# Tuning a helical minibinder against a cupin protein

The target is a bacterial cupin domain-containing protein.

Target sequence: MKLASLTQTPVTTVSHNAHIRKQTLFAYGELPPLTNFSQATFPPGEIAYAHAHADMLEVFLIQSGDAVMTVDGVEHALLPGSCIAVEPGETHELRNASATDPLVVTYFGIQLFANAQRGAS

Starting binder: MSEEEEEEEREEEEEYLMALLREKVAELVATVMQFMRVARQPPGSEERERQLRYYQQRMQRVMDQMWAIMQALAELQQ

Here is the predicted structure of the unmutated complex.
């Protein structure tokens, strides 16, 4: 029997920093309205550099480690058990605040707007 | 039990697990919306902080259940 778990799902990297490993359990379109469901592991000091999503709410739950989430220039210190939600259009950056320990974060997006219908008519 | 009957039972179990997974996704989304409702209230009350922890803990439990369902689906589909 092969055990399937978040830590055993195929590992890829985060588009905003290739040093950050992630495991995606399902991707866009598989379980709407969720846009993804992933867990990422940040080596000490690594940063998922600032970006924004126009059309989804993104939720981050800190599983272990110490993090700082900067949202539109405001820093939020996050500890294990912390949850932060980033609204559409908010620029956010997530940093492992530890010099020694990895940061593990579960995150997912929720599609808030039915924007698939906004193509050229 | 024939091989065709075994396949039908496997397909029925898969459909049940997928329906359950979709129910858990809906529960997760609803829990997030409640978390957001509380998070948008002015900070500074112990009640707000208690509610945020409550909904965060519910999110974690729902995600654990979603994980268990996804593992069961993976085993069934092998």
């Amino acid at each position: 029997m092969k055990l399937a778990s978040l830590t055993q799902t195929p590992v890829t990297t985060v588009s905003h920093n290739a040093h950050i490993r992630k495991q995606t359990l399902f991707a866009y379109g598989e379980l709407p309205p969720l846009t993804n469901f992933s867990q990422a592991t940040f080596p000490p000091g690594e940063i998922a550099y600032a970006h924004a999503h126009a059309d989804m709410l993104e939720v981050f739950l800190i599983q272990s480690g110490d993090a700082v989430m900067t949202v539109d220039g405001v820093e939020h210190a996050l500890l294990p058990g912390s949850c932060i939600a980033v609204e559409p259009g908010e620029t956010h950056e997530l940093r492992n605040a530890s010099a020694t320990d990895p940061l593990v974060v579960t995150y997912f997006g929720i599609q808030l707007f039915a924007n698939a219908q906004r193509g050229a008519s | 039990m024939s091989e065709e009957e075994e396949e039908e039972e496997r397909e029925e179990e898969e459909e049940y697990l997928m329906a359950l997974l979709r129910e858990k996704v809906a529960e997760l989304v609803a829990t997030v919306m409640q978390f957001m409702r509380v998070a948008r209230q002015p900070p500074g009350s112990e009640e707000r902080e208690r509610q945020l922890r409550y909904y965060q803990q519910r999110m974690q439990r729902v995600m654990d259940q979603m994980w268990a369902i996804m593992q069961a689906l993976a085993e069934l589909q092998q």

All structures and outcomes here are computed rather than measured, so every effect on binding is a prediction.

## The central hydrophobic patch

Problem: Binder Arg22 grazes target Leu31, while binder Met63 rests against target Phe37, Leu61, Thr106 and Phe108. What does Arg22Pro/Met63Phe do?

Solution: The variant ranks far worse than the starting design, which remains the reference, the best design so far. No reliable binding pose emerges. Proline may disrupt the first helix, or the rigid phenylalanine may fit poorly.

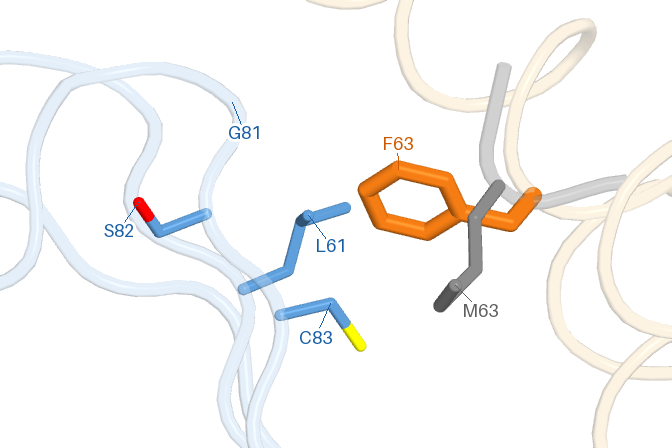
Met63Phe near target Leu61, Gly81, Ser82 and Cys83, with the old binder overlaid on the new pose, the old side chain gray, the new one orange and target residues blue. In every panel, a dashed line is a polar contact in that particular model; only those that persist from model to model count as bonds in the text.

Problem: Binder Val32 nestles among target Val59, Phe108 and Ile110, whereas binder Glu75 has no lasting contact. How does Val32Met/Glu75Leu fare?

Solution: The modelled interface deteriorates sharply, leaving the binder's placement uncertain. Methionine may be too long for the space valine fills, though Glu75Leu could contribute.

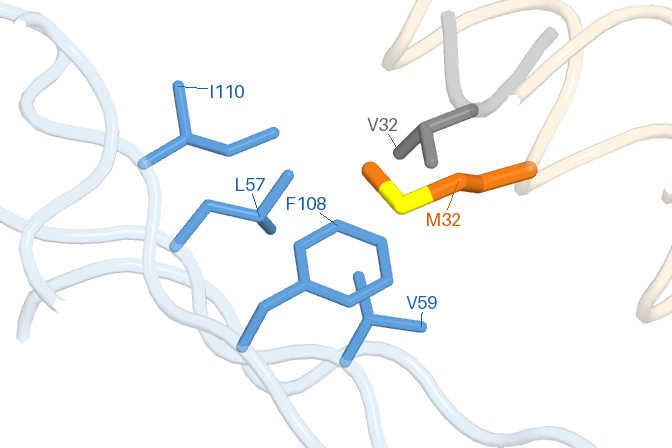
Val32Met beside target Leu57, Val59, Phe108 and Ile110.

Problem: Val32Phe/Gln60Leu replaces the same valine along with binder Gln60, which hydrogen-bonds to target Gln63. What follows?

Solution: This pair ranks far worse, with no dependable pose. Leucine cannot keep the hydrogen bond, and a second setback with a larger residue at 32 suggests limited room there.

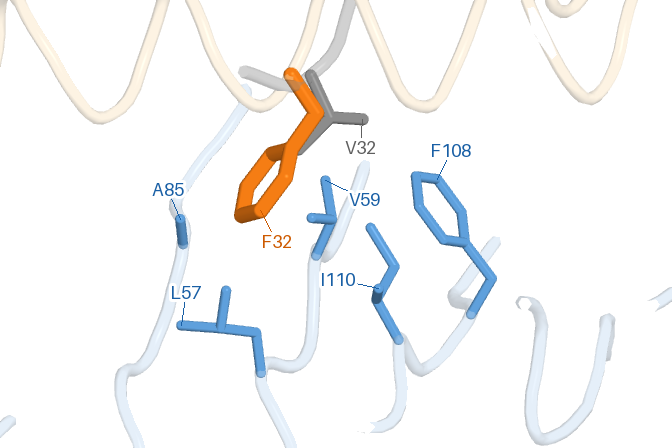
Val32Phe among target Leu57, Val59, Ala85, Phe108 and Ile110.

Problem: Binder Met33 leans on target Ile110, and binder Gln60 reaches target Gln63. What comes of Met33Ile/Gln60Asn?

Solution: The ranking is far worse, and the binder finds no convincing position. Both mutations preserve the general chemistry, so isoleucine's branching or asparagine's shorter reach may be responsible.

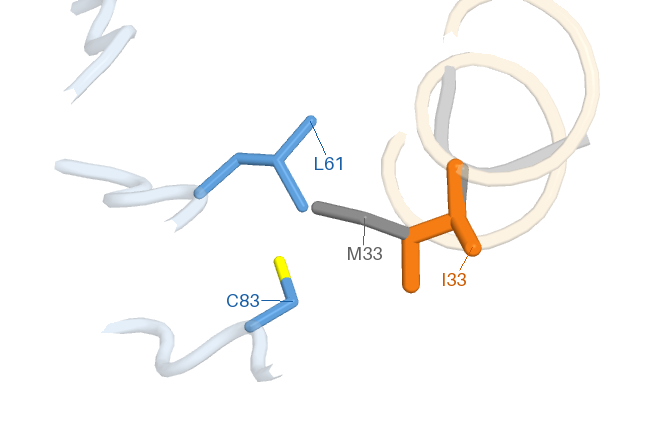
Met33Ile near target Leu61 and Cys83, with the old binder overlaid on the new pose.

## Along the second helix

Problem: Binder Gln71 brushes target Leu3, and binder Leu73 has no steady partner. How does Gln71Glu/Leu73Ile compare?

Solution: The modelled interface improves, and this variant becomes the reference. Glu71 touches and hydrogen-bonds to target Ser5, while Ile73 has no steady contact in this model. Binder Ala74 and Gln77 also gain contacts with target Ala4 and Lys2, respectively. Closer engagement of the target's N-terminal segment probably helps, though neither mutation can take sole credit.

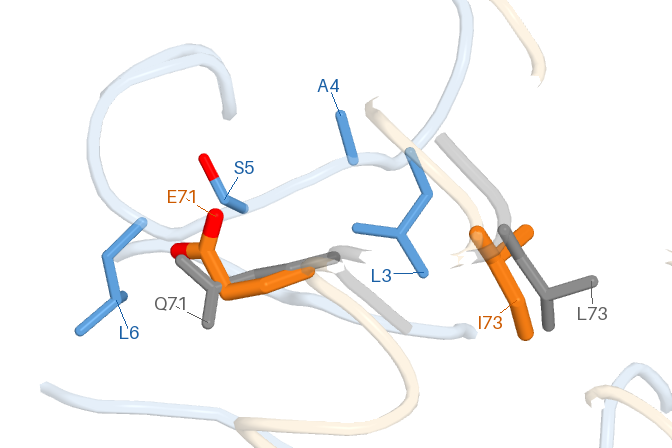
Gln71Glu/Leu73Ile alongside target Leu3, Ala4, Ser5 and Leu6.

Problem: Gln41Met/Met63Thr changes a binder loop residue without a steady partner and the methionine lying on target Phe37, Leu61, Thr106 and Phe108. What is the effect?

Solution: It ranks better, so both mutations carry forward. Met41 stays unengaged, and Thr63 keeps only target Phe37 and Leu61. Binder Trp67 gains target Gln39, and binder Ala74 gains target Ser5. Meanwhile, binder Met66 leaves target Phe26, and hydrogen bonds to target Gly81 and Ser5 disappear. The smaller threonine may let the helix settle more comfortably.

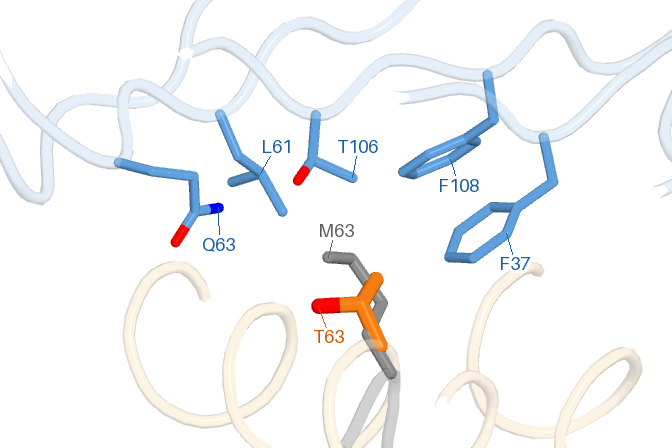
Met63Thr facing target Phe37, Leu61, Gln63, Thr106 and Phe108.

## The two ends of the interface

Problem: Binder Met36 lies against target Leu57, Ala85 and Glu87, and binder Ala74 against target Ala4 and Ser5. Where does Met36Asn/Ala74Thr rank?

Solution: Far worse than the reference, and without a trustworthy pose. Short, polar asparagine probably sacrifices hydrophobic packing, and threonine may crowd the target's N-terminal segment.

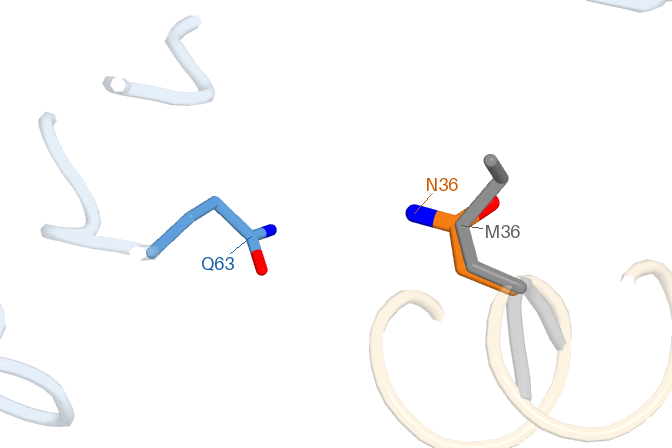
Met36Asn near target Gln63, with the old binder overlaid on the new pose.

Problem: Glu13, in the binder's first helix, makes no persistent target contact. What does Glu13Met change?

Solution: The ranking hardly moves, and the reference stays. Met13 finds no partner either, which likely explains the indifference, although binder Ala74 loses touch with target Ser5.

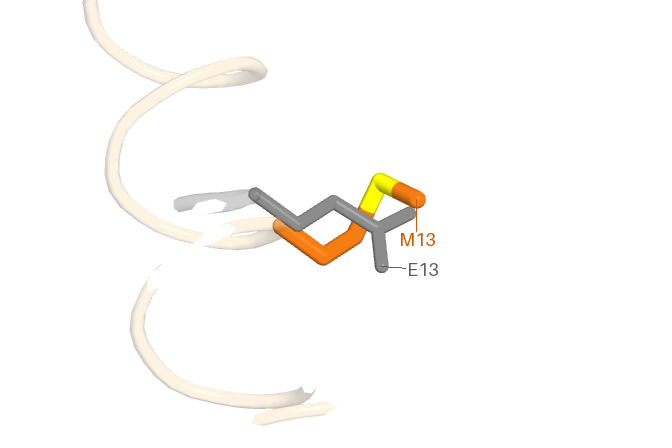
Glu13Met, with no target residue near enough to draw.

Problem: Binder Gln57 lacks a regular partner, while binder Glu71 sits against target Ser5. How does Gln57Arg/Glu71Asp do?

Solution: It ranks about level and is not adopted. Arg57 remains unengaged, and Asp71 still touches target Ser5, suggesting that either acid can serve here.

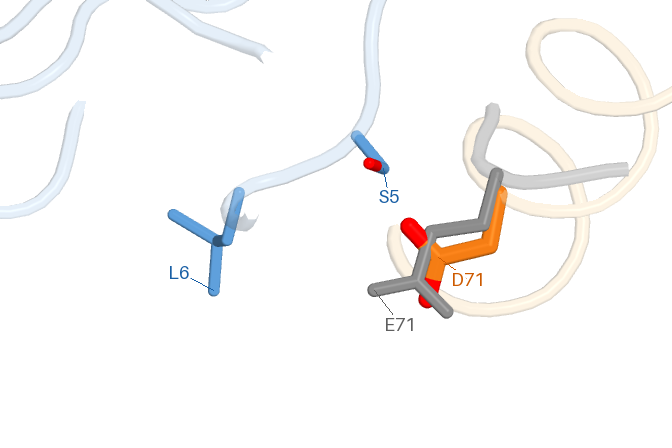
Glu71Asp next to target Ser5 and Leu6.

Problem: Binder Arg40 forms a salt bridge with target Glu87, and binder Ala74 meets target Ala4 and Ser5. What happens with Arg40Asn/Ala74Leu?

Solution: The modelled interface deteriorates. Asn40 holds no steady contact, and Leu74 only skims target Gln8. The binder shifts, separating its Thr63 from target Leu61 and its Met70 from target Phe37. Lost charge pairing, added bulk or both could be the cause.

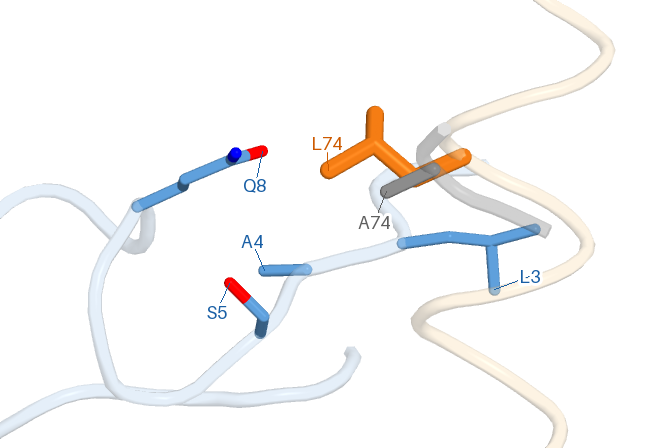
Ala74Leu with target Leu3, Ala4, Ser5 and Gln8.

Problem: What if Arg40Tyr alone replaces the arginine paired with target Glu87?

Solution: The variant ranks far worse. Tyr40 touches Glu87 and hydrogen-bonds to it, but a neutral hydroxyl apparently cannot substitute for a positive charge opposite this carboxylate.

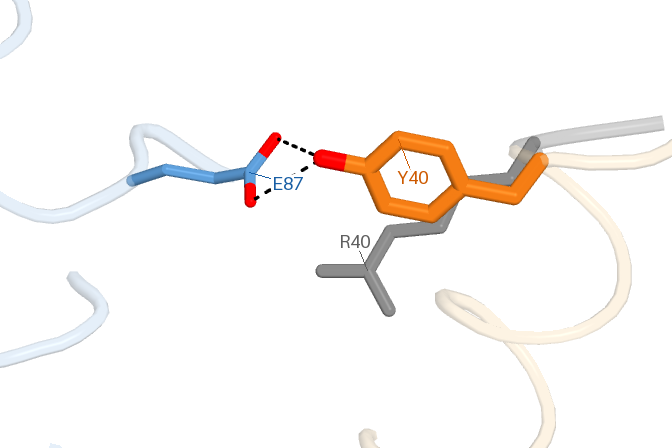
Arg40Tyr opposite target Glu87.

Problem: Binder Leu21 rests on target Leu31, and binder Arg40 pairs with target Glu87. How does Leu21Phe/Arg40Met turn out?

Solution: The modelled interface deteriorates greatly. Phe21 retains target Leu31, but Met40 has no stable partner. The pose moves, taking binder Val25 off target Leu31 and binder Met70 off target Phe26 and Phe37. The missing salt bridge is the likely culprit, as in the other Arg40 variants, though the larger ring at 21 may contribute.

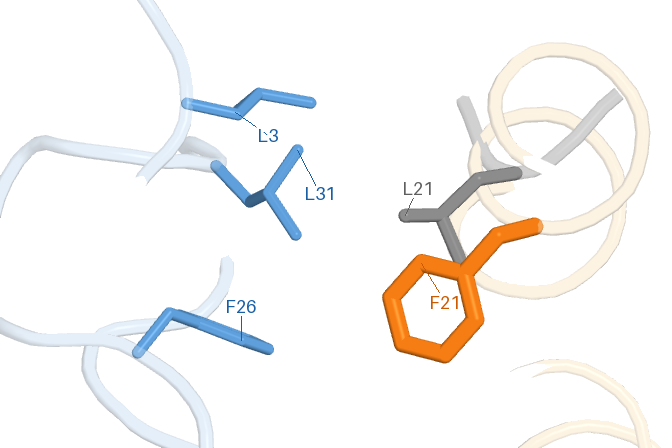
Leu21Phe near target Leu3, Phe26 and Leu31.

## The strands around target Phe37

Problem: Binder Trp67 contacts target Leu6, Leu25, Phe37 and Gln39. What does Trp67Phe bring?

Solution: The modelled interface improves, making this the new reference. Phe67 keeps the hydrophobic partners and exchanges target Gln39 for Thr106, while binder Met66 regains target Phe26. A smaller, wholly nonpolar ring seems to suit this patch better.

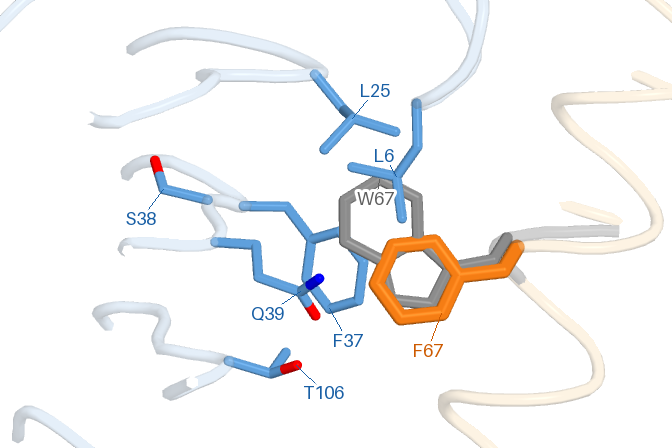
Trp67Phe amid target Leu6, Leu25, Phe37, Gln39 and Thr106.

Problem: Binder Thr31 has no consistent contact, and binder Thr63 touches target Phe37 and Leu61. Where does Thr31Val/Thr63Met land?

Solution: It ranks far worse. Val31 stays unengaged and Met63 adds target Thr106, but binder Phe67 loses both that residue and target Leu6. The longer methionine may compete with the ring one helical turn away.

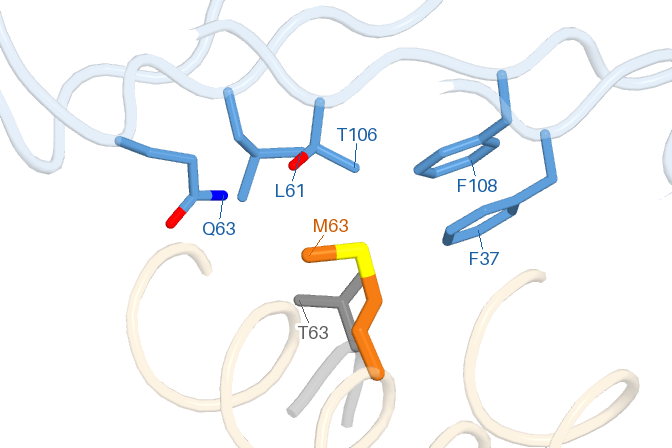
Thr63Met against target Phe37, Leu61, Gln63, Thr106 and Phe108.

## The rim of the interface

Problem: Binder Glu14 lightly touches target Met1, and binder Gln60 hydrogen-bonds to target Gln63. What results from Glu14Tyr/Gln60Tyr?

Solution: The ranking is essentially unchanged, so the reference stands. Tyr14 grazes target Met1 and Lys2. Tyr60 lies across target Leu61, Ile62, Gly81 and Ser82, hydrogen-bonding to the backbone of all but Leu61. The contacts do not explain why no gain follows.

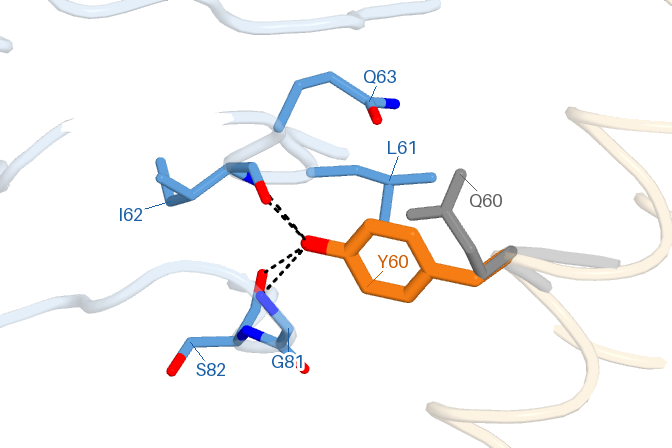
Gln60Tyr beside target Leu61, Ile62, Gln63, Gly81 and Ser82.

Problem: Binder Thr31 has no steady target partner. What does Thr31Val do by itself?

Solution: It ranks about the same and is left out. Val31 gains no partner, and binder Val29 slips off target Ile110. This points to Thr63Met as the main liability in the earlier pair.

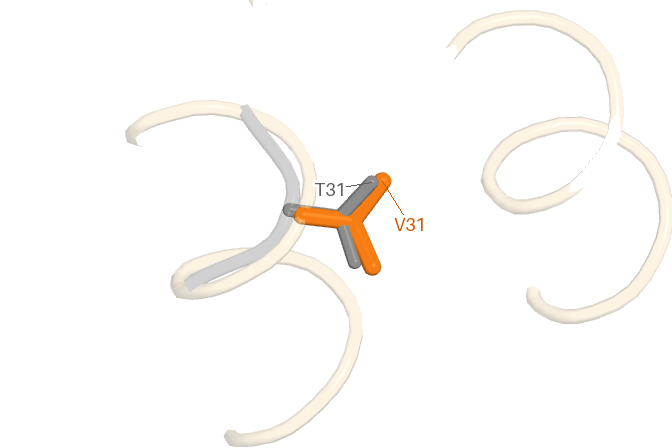
Thr31Val, with no target residue close enough to show.

Problem: Binder Gln56 touches target Cys83, and binder Gln77 touches target Lys2. How does Gln56Phe/Gln77Trp perform?

Solution: This variant ranks worse. Phe56 spreads over target Leu61, Gly81, Ser82 and Cys83, while Trp77 makes no lasting contact. Losing target Lys2 may outweigh the extra packing, or the ring at 56 may itself be unfavorable.

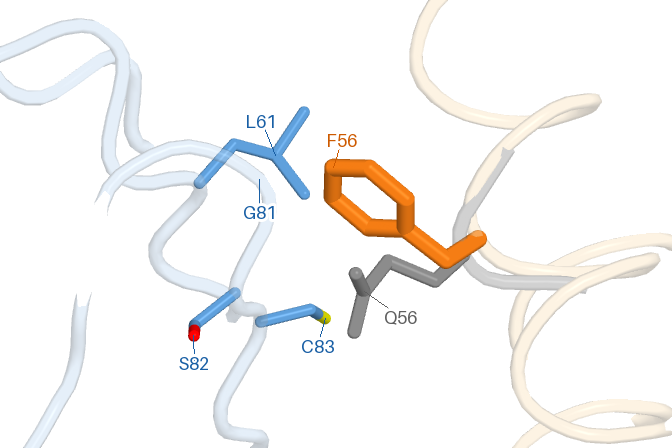
Gln56Phe over target Leu61, Gly81, Ser82 and Cys83.

Problem: The binder's C-terminal Gln78 just reaches target Gln8. What is the effect of Gln78Ser?

Solution: The modelled interface holds steady, and the reference is retained. Ser78 makes the same glancing contact, so this position probably contributes little.

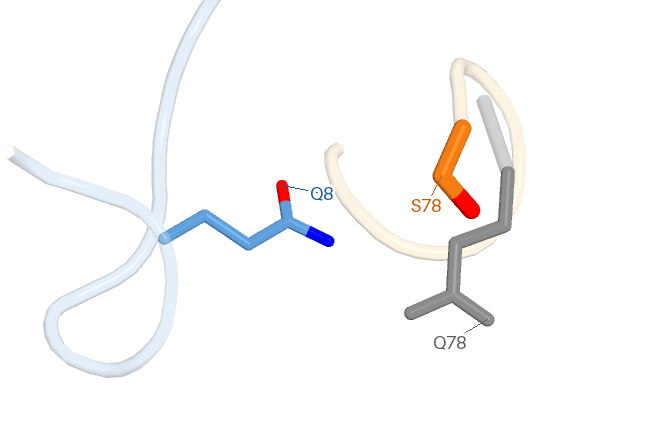
Gln78Ser near target Gln8.

## The whole interface

The best design carries Gln41Met/Met63Thr/Trp67Phe/Gln71Glu/Leu73Ile. It ranks far better than the start, and its interface is predicted with confidence.

Final binder: MSEEEEEEEREEEEEYLMALLREKVAELVATVMQFMRVARMPPGSEERERQLRYYQQRMQRVTDQMFAIMEAIAELQQ

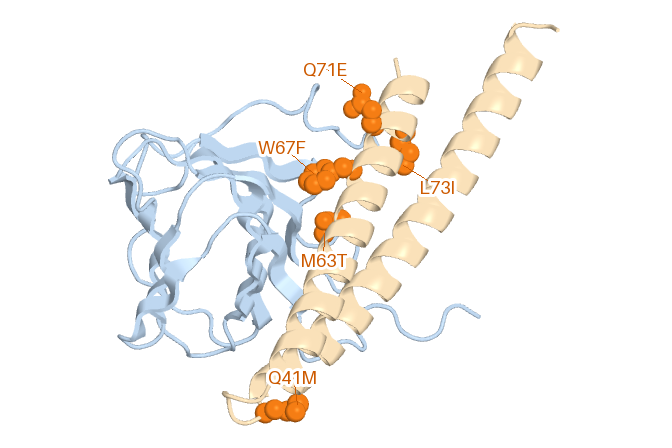
The final complex, with the target pale blue, the binder pale orange and side chains that differ from the start as orange spheres.

The predictions favor a closely fitted hydrophobic face with a charge pair at one end. On the binder's first helix, Leu21, Val25, Leu28, Val29, Val32, Met33 and Met36 cover a surface that includes target Leu31, Leu57, Val59, Phe108 and Ile110. Compact valine at 32 and flexible methionines at 33 and 36 look worth keeping, although that evidence comes from paired mutations. Binder Arg40 supplies the positive charge for target Glu87, and every variant that removes it ranks worse.

On the second helix, the models prefer a small threonine at 63 and phenylalanine over tryptophan at 67. These join binder Met66 and Met70 around target Phe37. Either acid at binder position 71 suits target Ser5, and alanine appears the safest choice at 74.

The predictions argue against proline within the first helix, neutral residues at 40 and, most likely, extra bulk at 32, 63 or 74. Added contacts at binder positions 56 and 60 bring no predicted gain in the pairs tried, so judge a side chain by how well it fits with its neighbors as well as by how much of the target it touches.